The target was nucleoid-associated protein GX138_07525, from Bacteria.

Target sequence: MRGGRNKGFPRSGGNNMQQLLKQAQKMQEQMQTDMVRLEEEMKVKTVEASVGGGAVTVVFNGQRELVDLQIQPEVIDPEDTEMLQDLLTAAINEGLRQAKEMYDQEMEKVSGSLKMPGGIF

Starting minibinder sequence: SHVFSDEALQFRAEMYFRFLASEAEAQGIEDQLEELLRRLAESIPNPESGRKVLAIMRRHLRRYRAQ

In silico complex, binder last:
Amino acid sequence: MRGGRNKGFPRSGGNNMQQLLKQAQKMQEQMQTDMVRLEEEMKVKTVEASVGGGAVTVVFNGQRELVDLQIQPEVIDPEDTEMLQDLLTAAINEGLRQAKEMYDQEMEKVSGSLKMPGGIF
Amino acid sequence: SHVFSDEALQFRAEMYFRFLASEAEAQGIEDQLEELLRRLAESIPNPESGRKVLAIMRRHLRRYRAQ
């Protein structure tokens, strides 16, 4: 007497991998498109920081490039370069902070627009 | 092909890894996850960006397997 043992032929696991890969490639293409648009927008969107009651004003774009710098003549003093250096440092650091904040906010919008299973983000 | 900042590449790599890891687990093909990551990175138009994204995803994979 013999116990029966059924072996079905395995289905190809390659179909699951290939289907998942195609789905991931579509997601990659959409992410590529959205990120290109974001980077281009960040080249033209700007933030402004002023210190010393307007003594120094800086303008950065969302790529953290300095696109304008204004220094009031009253703070240009060869006998006191430390004051100008402090004003410039403060203005530049605040401008960079605002530019990063703007970039991060726009990146979050890209994250929120993706329709990913399980809400991984 | 467009060149992206390191911040953008980190963001993309994390999202791709989370998607593929979640789906591979749901489909019972976690043993194919590294190959999926490699093939996805090859689809990125800029080869240097693809290599960087793959390196980041492989770091995520090592952490995933250590849990």
């Amino acid at each position: 007497m013999r116990g029966g043992r059924n072996k079905g032929f395995p289905r190809s696991g390659g179909n699951n991998m290939q289907q998942l890969l195609k789905q991931a490639q579509k997601m990659q293409e959409q992410m590529q498109t959205d990120m290109v648009r974001l980077e281009e927008e960040m080249k033209v969107k700007t933030v402004e920081a002023s210190v010393g009651g307007g003594a120094v004003t800086v303008v950065f774009n969302g790529q953290r490039e300095l696109v304008d710098l204004q220094i009031q003549p009253e703070v240009i003093d060869p006998e006191d370069t430390e004051m100008l250096q402090d004003l410039l440092t403060a203005a530049i650091n605040e401008g960079l902070r605002q530019a990063k904040e703007m970039y991060d906010q726009e990146m979050e919008k890209v994250s929120g627009s993706l329709k990913m299973p399980g809400g991984i983000f | 092909s467009h060149v992206f900042s390191d911040e953008a590449l980190q963001f993309r790599a994390e999202m791709y890894f989370r998607f593929l890891a979640s789906e591979a687990e749901a489909q019972g093909i976690e043993d194919q996850l590294e190959e999926l990551l490699r093939r996805l990175a090859e689809s990125i138009p800029n080869p240097e960006s693809g290599r960087k994204v793959l390196a980041i995803m492989r770091r995520h994979l090592r952490r995933y397997r250590a849990q």

However plausible they seem, the structures and binding effects described here were all predicted, not measured.

## Round 1: positions 4 and 27

With F4→L and Q27→H in the binder, predicted affinity was lower. The smaller leucine still lay against target M35, V36 and E39 but no longer reached Q32, while histidine, like the glutamine before it, only grazed the target. Binder R12 also lost its hydrogen bond to target Q28. These losses may explain the decline, and the starting design remained the template, the basis for further substitutions.

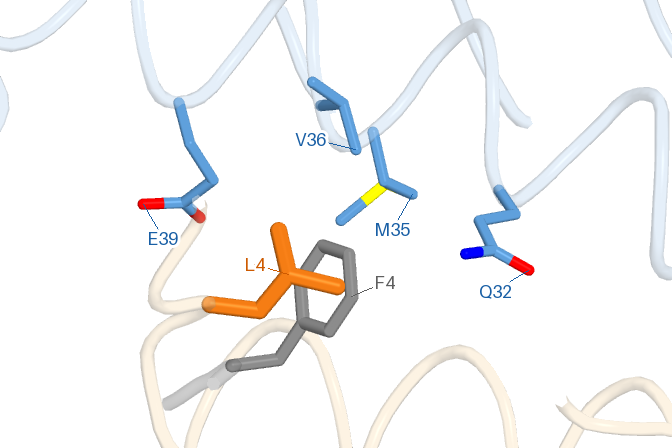
F4→L beside target Q32, M35, V36 and E39, with the old side chain gray, the new one orange and target residues blue. Only one of the repeated predictions is pictured each time, with dashes for its possible hydrogen bonds; a bond that most other predictions lack is treated as absent in the text.

## Round 2: positions 18 and 40

R18→V and L40→E were predicted to be severely damaging. In the template, R18 rested on target I120 and F121, and L40, in the binder's second helix, on target A24, Q25 and Q28. The variant could not be placed reliably, so its contacts were unknown. Burying a charge in place of leucine was one plausible cost.

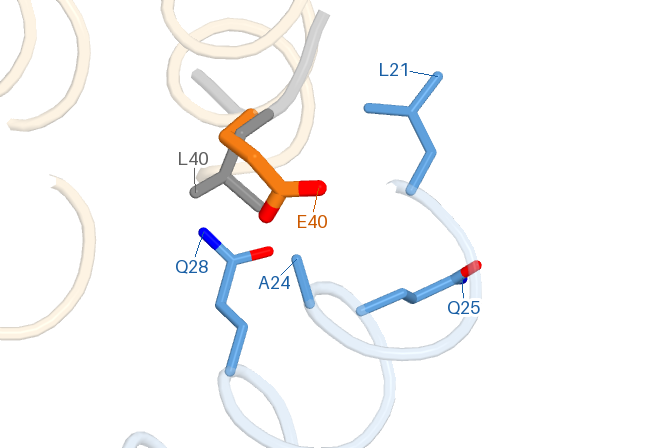
L40→E with target L21, A24, Q25 and Q28.

## Round 3: positions 22 and 29

S22→R and I29→M were strongly disfavored by the calculation, which found no dependable binding arrangement. Binder S22 had only brushed target I120, whereas the loop residue I29 had nestled against target N16 and M17. Without new contacts to inspect, neither substitution could be singled out.

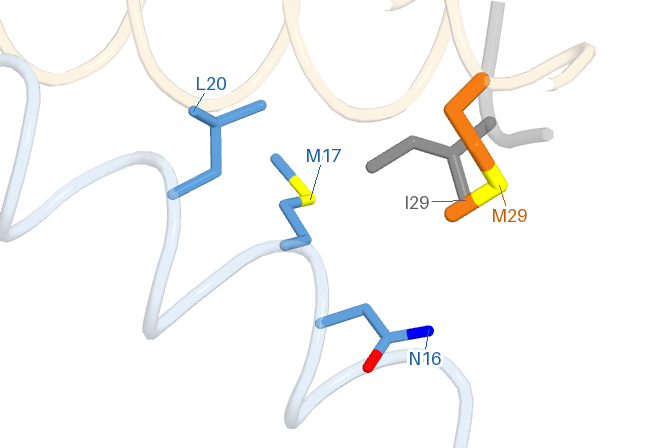
I29→M, overlaid on the template's pose, with target N16, M17 and L20.

## Round 4: positions 11 and 36

After F11→R and L36→R, predicted affinity decreased sharply. F11, in the binder's first helix, had sat among target M31, M35, M107 and S111, and binder L36 against target M17 and L21. No trustworthy complex emerged, probably because charged arginines are poor partners for such greasy, methionine-rich surfaces.

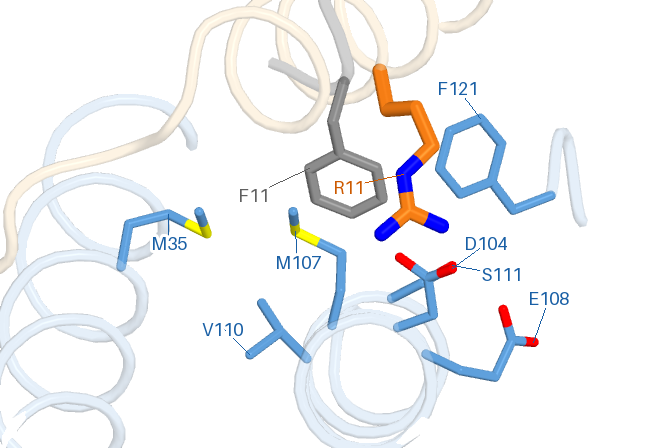
F11→R, overlaid on the template's pose, with target M35, D104, M107, E108, V110, S111 and F121.

## Round 5: positions 15 and 27

M15→F and Q27→M were predicted to boost binding, and both entered the template. Methionine at position 15 had touched target M31 and F121; phenylalanine instead spanned target M27, M31, S111, L114 and K115. The binder's new M27 settled onto target N16 and L20, which glutamine had hardly reached. Both substitutions added nonpolar contact, so either or both could have supplied the gain.

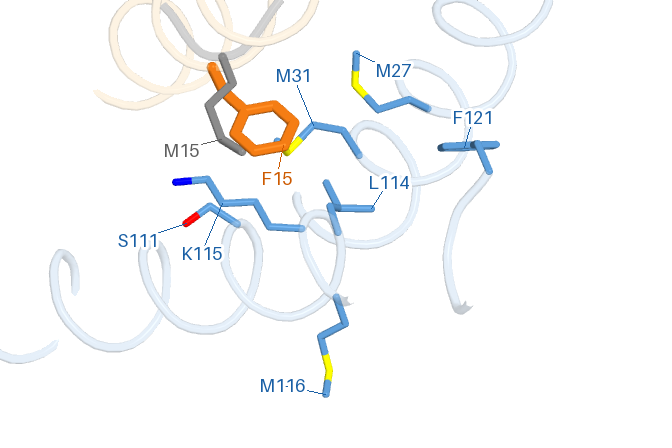
M15→F with target M27, M31, S111, L114, K115, M116 and F121.

## Round 6: positions 2 and 12

H2→Y and R12→Q were favored by the calculation and carried forward. Tyrosine kept histidine's contacts with target V36 and E39 and added a hydrogen bond to E40. Glutamine gave up arginine's hydrogen bond to target Q28 but retained the one to Q32, along with the packing against M31 and M35. Binder Y16 gained a hydrogen bond to target Q32, while binder S43 lost its bonding to target Q28. This mixed exchange left the source of the benefit unclear.

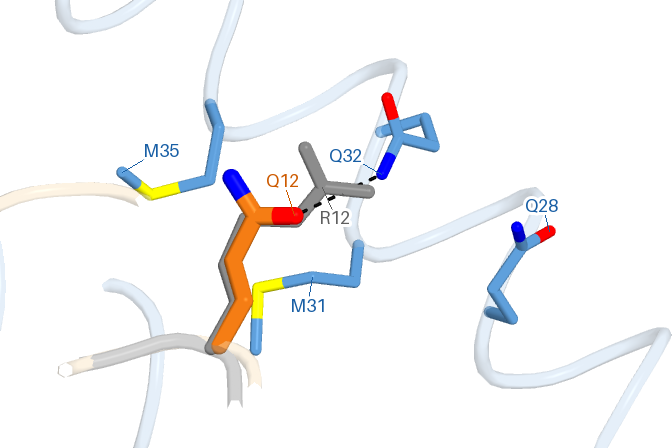
R12→Q with target Q28, M31, Q32 and M35.

## Round 7: positions 2 and 23

With Y2→A and E23→G, predicted affinity was higher, and this variant became the template. Alanine lost tyrosine's hold on target E39 and E40 and only skimmed V36, while glycine gave up most of glutamate's contact with target L20. Meanwhile, binder M27 gained a backbone hydrogen bond to target N16. Removing a charge beside a leucine may have helped, but the contacts, mostly losses, did not readily explain the result.

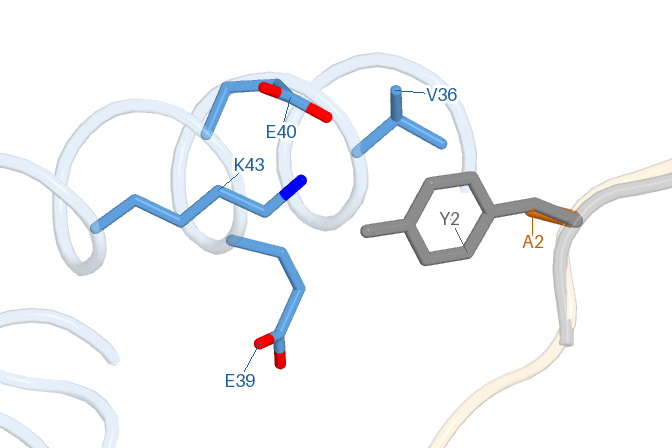
Y2→A with target V36, E39, E40 and K43.

## Round 8: positions 32 and 39

Q32→N and R39→E were predicted to be tolerated, with no clear gain, so the template stood. Binder position 32 still leaned on target M17, and position 39 on target L21. Tolerance of a charge reversal suggested that position 39 contributed through the hydrocarbon stem of its side chain more than through the charged tip.

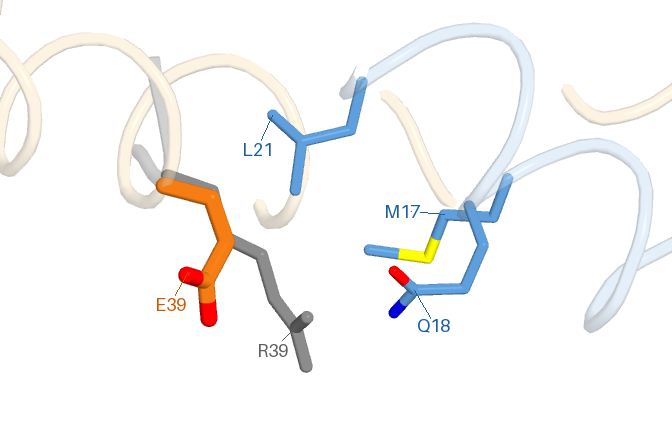
R39→E with target M17, Q18 and L21.

## Round 9: positions 43 and 45

S43→T and P45→S left predicted affinity about the same and were not adopted. Threonine replaced serine's hydrogen bond to target Q25 with simple packing, and position 45 had no persistent partner before or after. Binder L40 also lost its backbone hydrogen bond to target Q28, which suggested that these polar links were dispensable or easily offset.

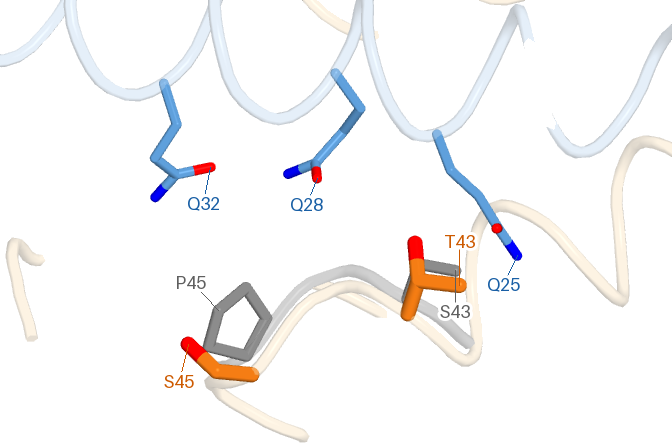
S43→T and P45→S with target Q25, Q28 and Q32.

## Round 10: positions 7 and 27

E7→L and M27→F were predicted to diminish binding. Binder E7 had formed salt bridges with target R64 and K100, despite lying near the like-charged D104; leucine kept only the contact with target Y103. Phenylalanine at position 27 still met target N16 and L20 and reached G119, but the backbone hydrogen bond to N16 disappeared. The lost polar interactions probably outweighed the added packing.

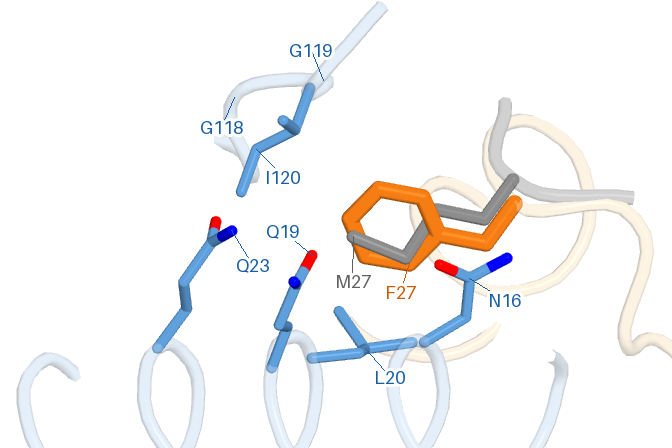
M27→F with target N16, Q19, L20, Q23, G118, G119 and I120.

## Round 11: positions 22 and 27

For S22→R with M27→E, predicted affinity was essentially unchanged, and the template was retained. Arginine engaged target M116 and hydrogen-bonded to the backbone of P117, both of which serine had only brushed. Glutamate hydrogen-bonded to target N16 but lacked methionine's packing against N16 and L20, so a gain and a loss may have cancelled. The tolerance of R22 here cast suspicion on I29→M in round 3, although the template had since changed.

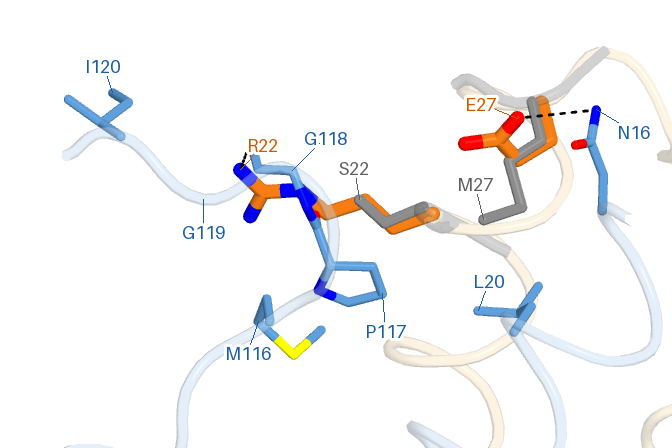
M27→E and S22→R with target N16, L20, M116, P117, G118, G119 and I120.

## Round 12: positions 24 and 40

A24→R and L40→A gave a much lower predicted affinity. Binder position 24 stayed at the fringe of target L20. Alanine at position 40, however, abandoned leucine's contacts with target A24, Q25 and Q28 and scarcely reached L21. The loosening extended to the first helix: binder F11 and Y16 lost target M31, and binder L20 lost target A24. The missing leucine was therefore the likelier cause.

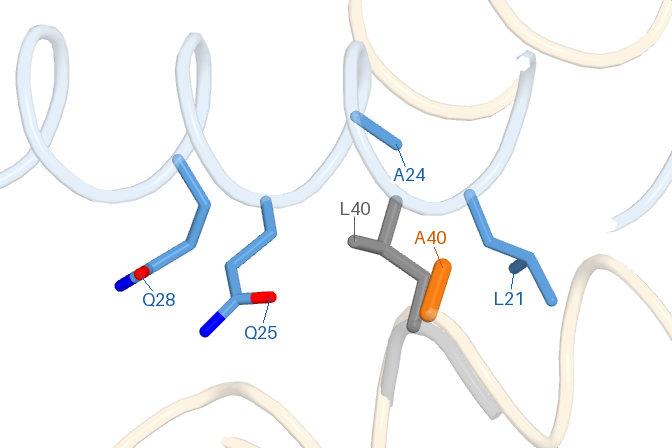
L40→A with target L21, A24, Q25 and Q28.

## Round 13: positions 8 and 44

A8→D and I44→V were disfavored by the calculation. Alanine had made only glancing contact with target M35, E39 and Y103. Aspartate pressed against M35 and hydrogen-bonded to Y103, but brought its negative charge close to E39, and binder F11 lost target M31. Position 44 remained marginal. Repulsion or crowding at position 8 may have cost more than the hydrogen bond returned.

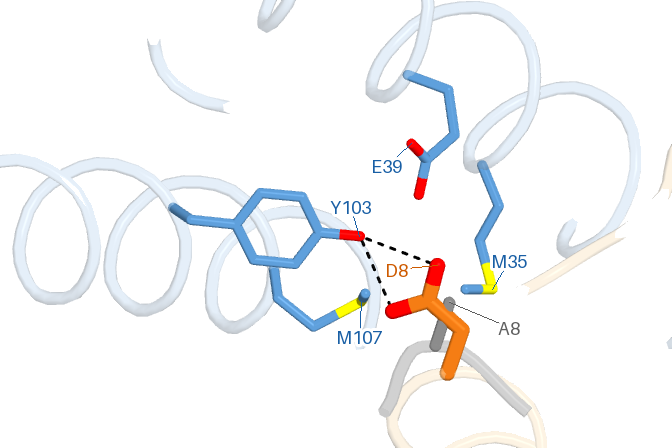
A8→D with target M35, E39, Y103 and M107.

## Round 14: positions 15 and 18

Following F15→M and R18→F, predicted affinity decreased. Methionine held on to target M31, S111 and L114 but missed M27 and M116, which the ring had covered. Position 18 hardly met target M116 with either side chain. Together with round 5, this supported a preference for a broad aromatic group at position 15, though neither round tested it alone.

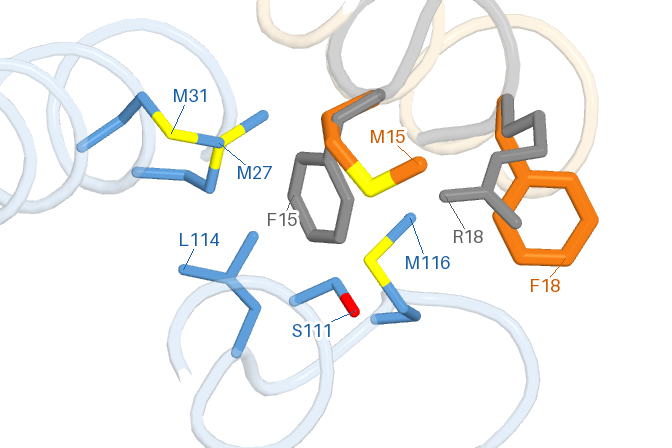
F15→M and R18→F with target M27, M31, S111, L114 and M116.

## Round 15: positions 11 and 19

F11→Y and F19→P were predicted to be highly damaging, leaving the binder without a credible placement. Binder F19 had covered target L20, Q23, A24, M27, M116 and P117. Proline removed that ring and, lacking a backbone NH, may have disrupted the first helix. Tyrosine's hydroxyl might also have been unwelcome among the target methionines around position 11.

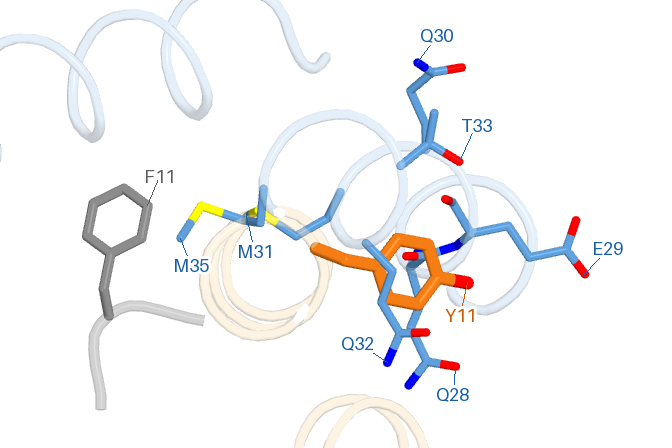
F11→Y, overlaid on the template's pose, with target Q28, E29, Q30, M31, Q32, T33 and M35.

## Round 16: positions 11 and 32

With F11→L and Q32→F, predicted affinity was far lower. Leucine retained target M107 but lost M31, M35 and S111. The new phenylalanine at position 32 kept target M17 and added G13. The visible losses thus fell at position 11, suggesting that hydrophobicity alone was insufficient there without the reach of a ring.

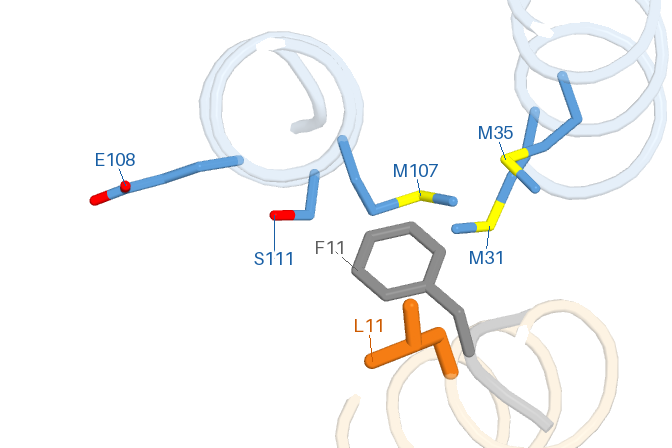
F11→L with target M31, M35, M107, E108 and S111.

## Round 17: positions 8 and 27

A8→T and M27→E were predicted to diminish binding greatly. Yet threonine packed against target M35 and formed hydrogen bonds to E39 and Y103, all of which alanine had merely grazed. Glutamate still touched target N16 but lost the backbone hydrogen bond and the contact with target L20. Because M27→E had been tolerated in round 11, a branched side chain at position 8 was suspect, although R22 may have masked glutamate's cost in that earlier pairing.

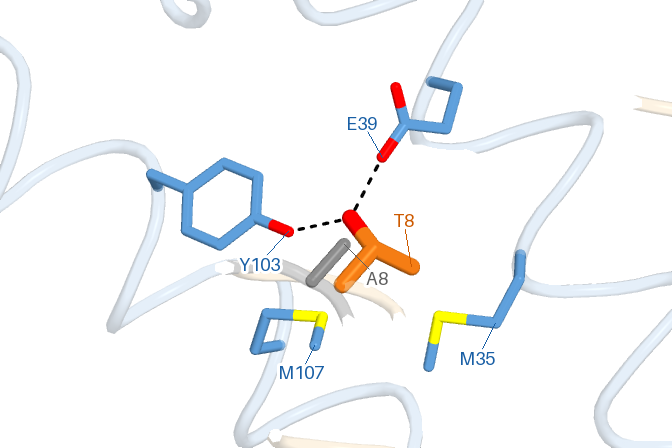
A8→T with target M35, E39, Y103 and M107.

## Round 18: positions 7 and 40

E7→L and L40→F were heavily disfavored by the calculation. Position 7 again lost its salt bridges to target R64 and K100. Phenylalanine at position 40 met target A24 and Q28 but lost Q25 and the backbone hydrogen bond to Q28. The decline exceeded that of round 10, which shared E7→L, hinting that the ring fitted poorly in leucine's place.

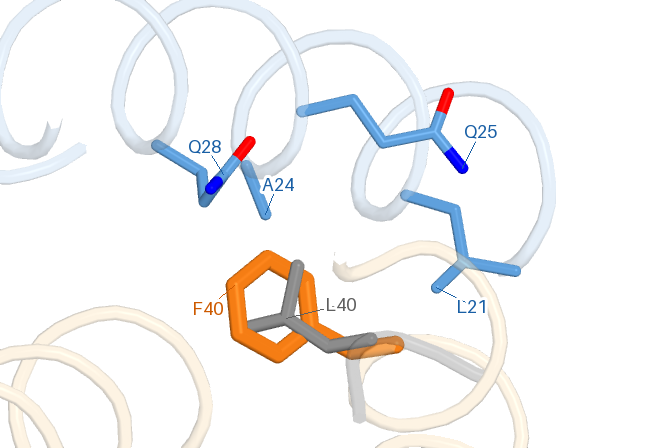
L40→F with target L21, A24, Q25 and Q28.

## The resulting design

The best design was the template established in round 7, with a confidently modelled interface and a predicted affinity far higher than at the start. Its net substitutions were H2→A, R12→Q, M15→F, E23→G and Q27→M.

Final sequence: SAVFSDEALQFQAEFYFRFLASGAEAMGIEDQLEELLRRLAESIPNPESGRKVLAIMRRHLRRYRAQ

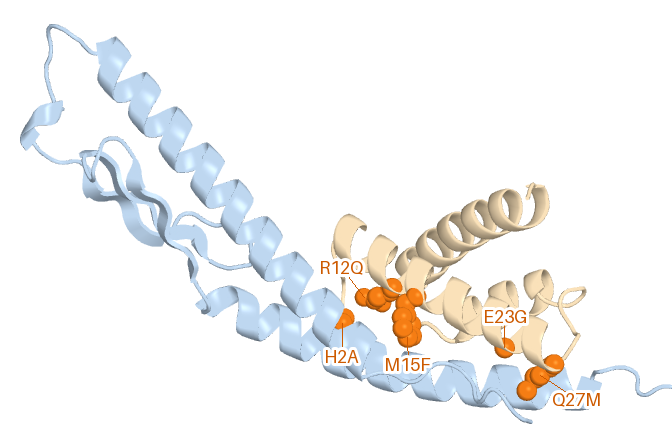
The whole final complex, with the target pale blue, the binder pale orange and side chains that differ from the start as orange spheres.

## What this target wants

The predictions favored an aromatic face on the binder's first helix, laid against the target's methionine-rich helices. Binder F11 bridged target M31, M35 and M107, while binder F15, Y16 and F19 together covered target M27, M31 and the loop around M116. Binder F4 extended this surface toward target V36. On the second helix, leucines appeared well suited to position 36, against target M17 and L21, and position 40, against target A24 and Q28.

Around that core, the calculation favored glutamate at binder position 7 for target R64 and K100, a small alanine at 8, and nonpolar methionine and isoleucine at 27 and 29 near target N16. Binder positions 2, 39, 43 and 45 appeared more permissive.

Since substitutions came in pairs, individual preferences remained inferences. With that caution, the predictions argued against charges in the hydrophobic core, proline within the first helix, loss of the rings at 11, 15 or 19, and either much smaller or bulkier residues at 40. Extra hydrogen bonds did not reliably raise predicted affinity; broad, well-fitted nonpolar contact was the better guide.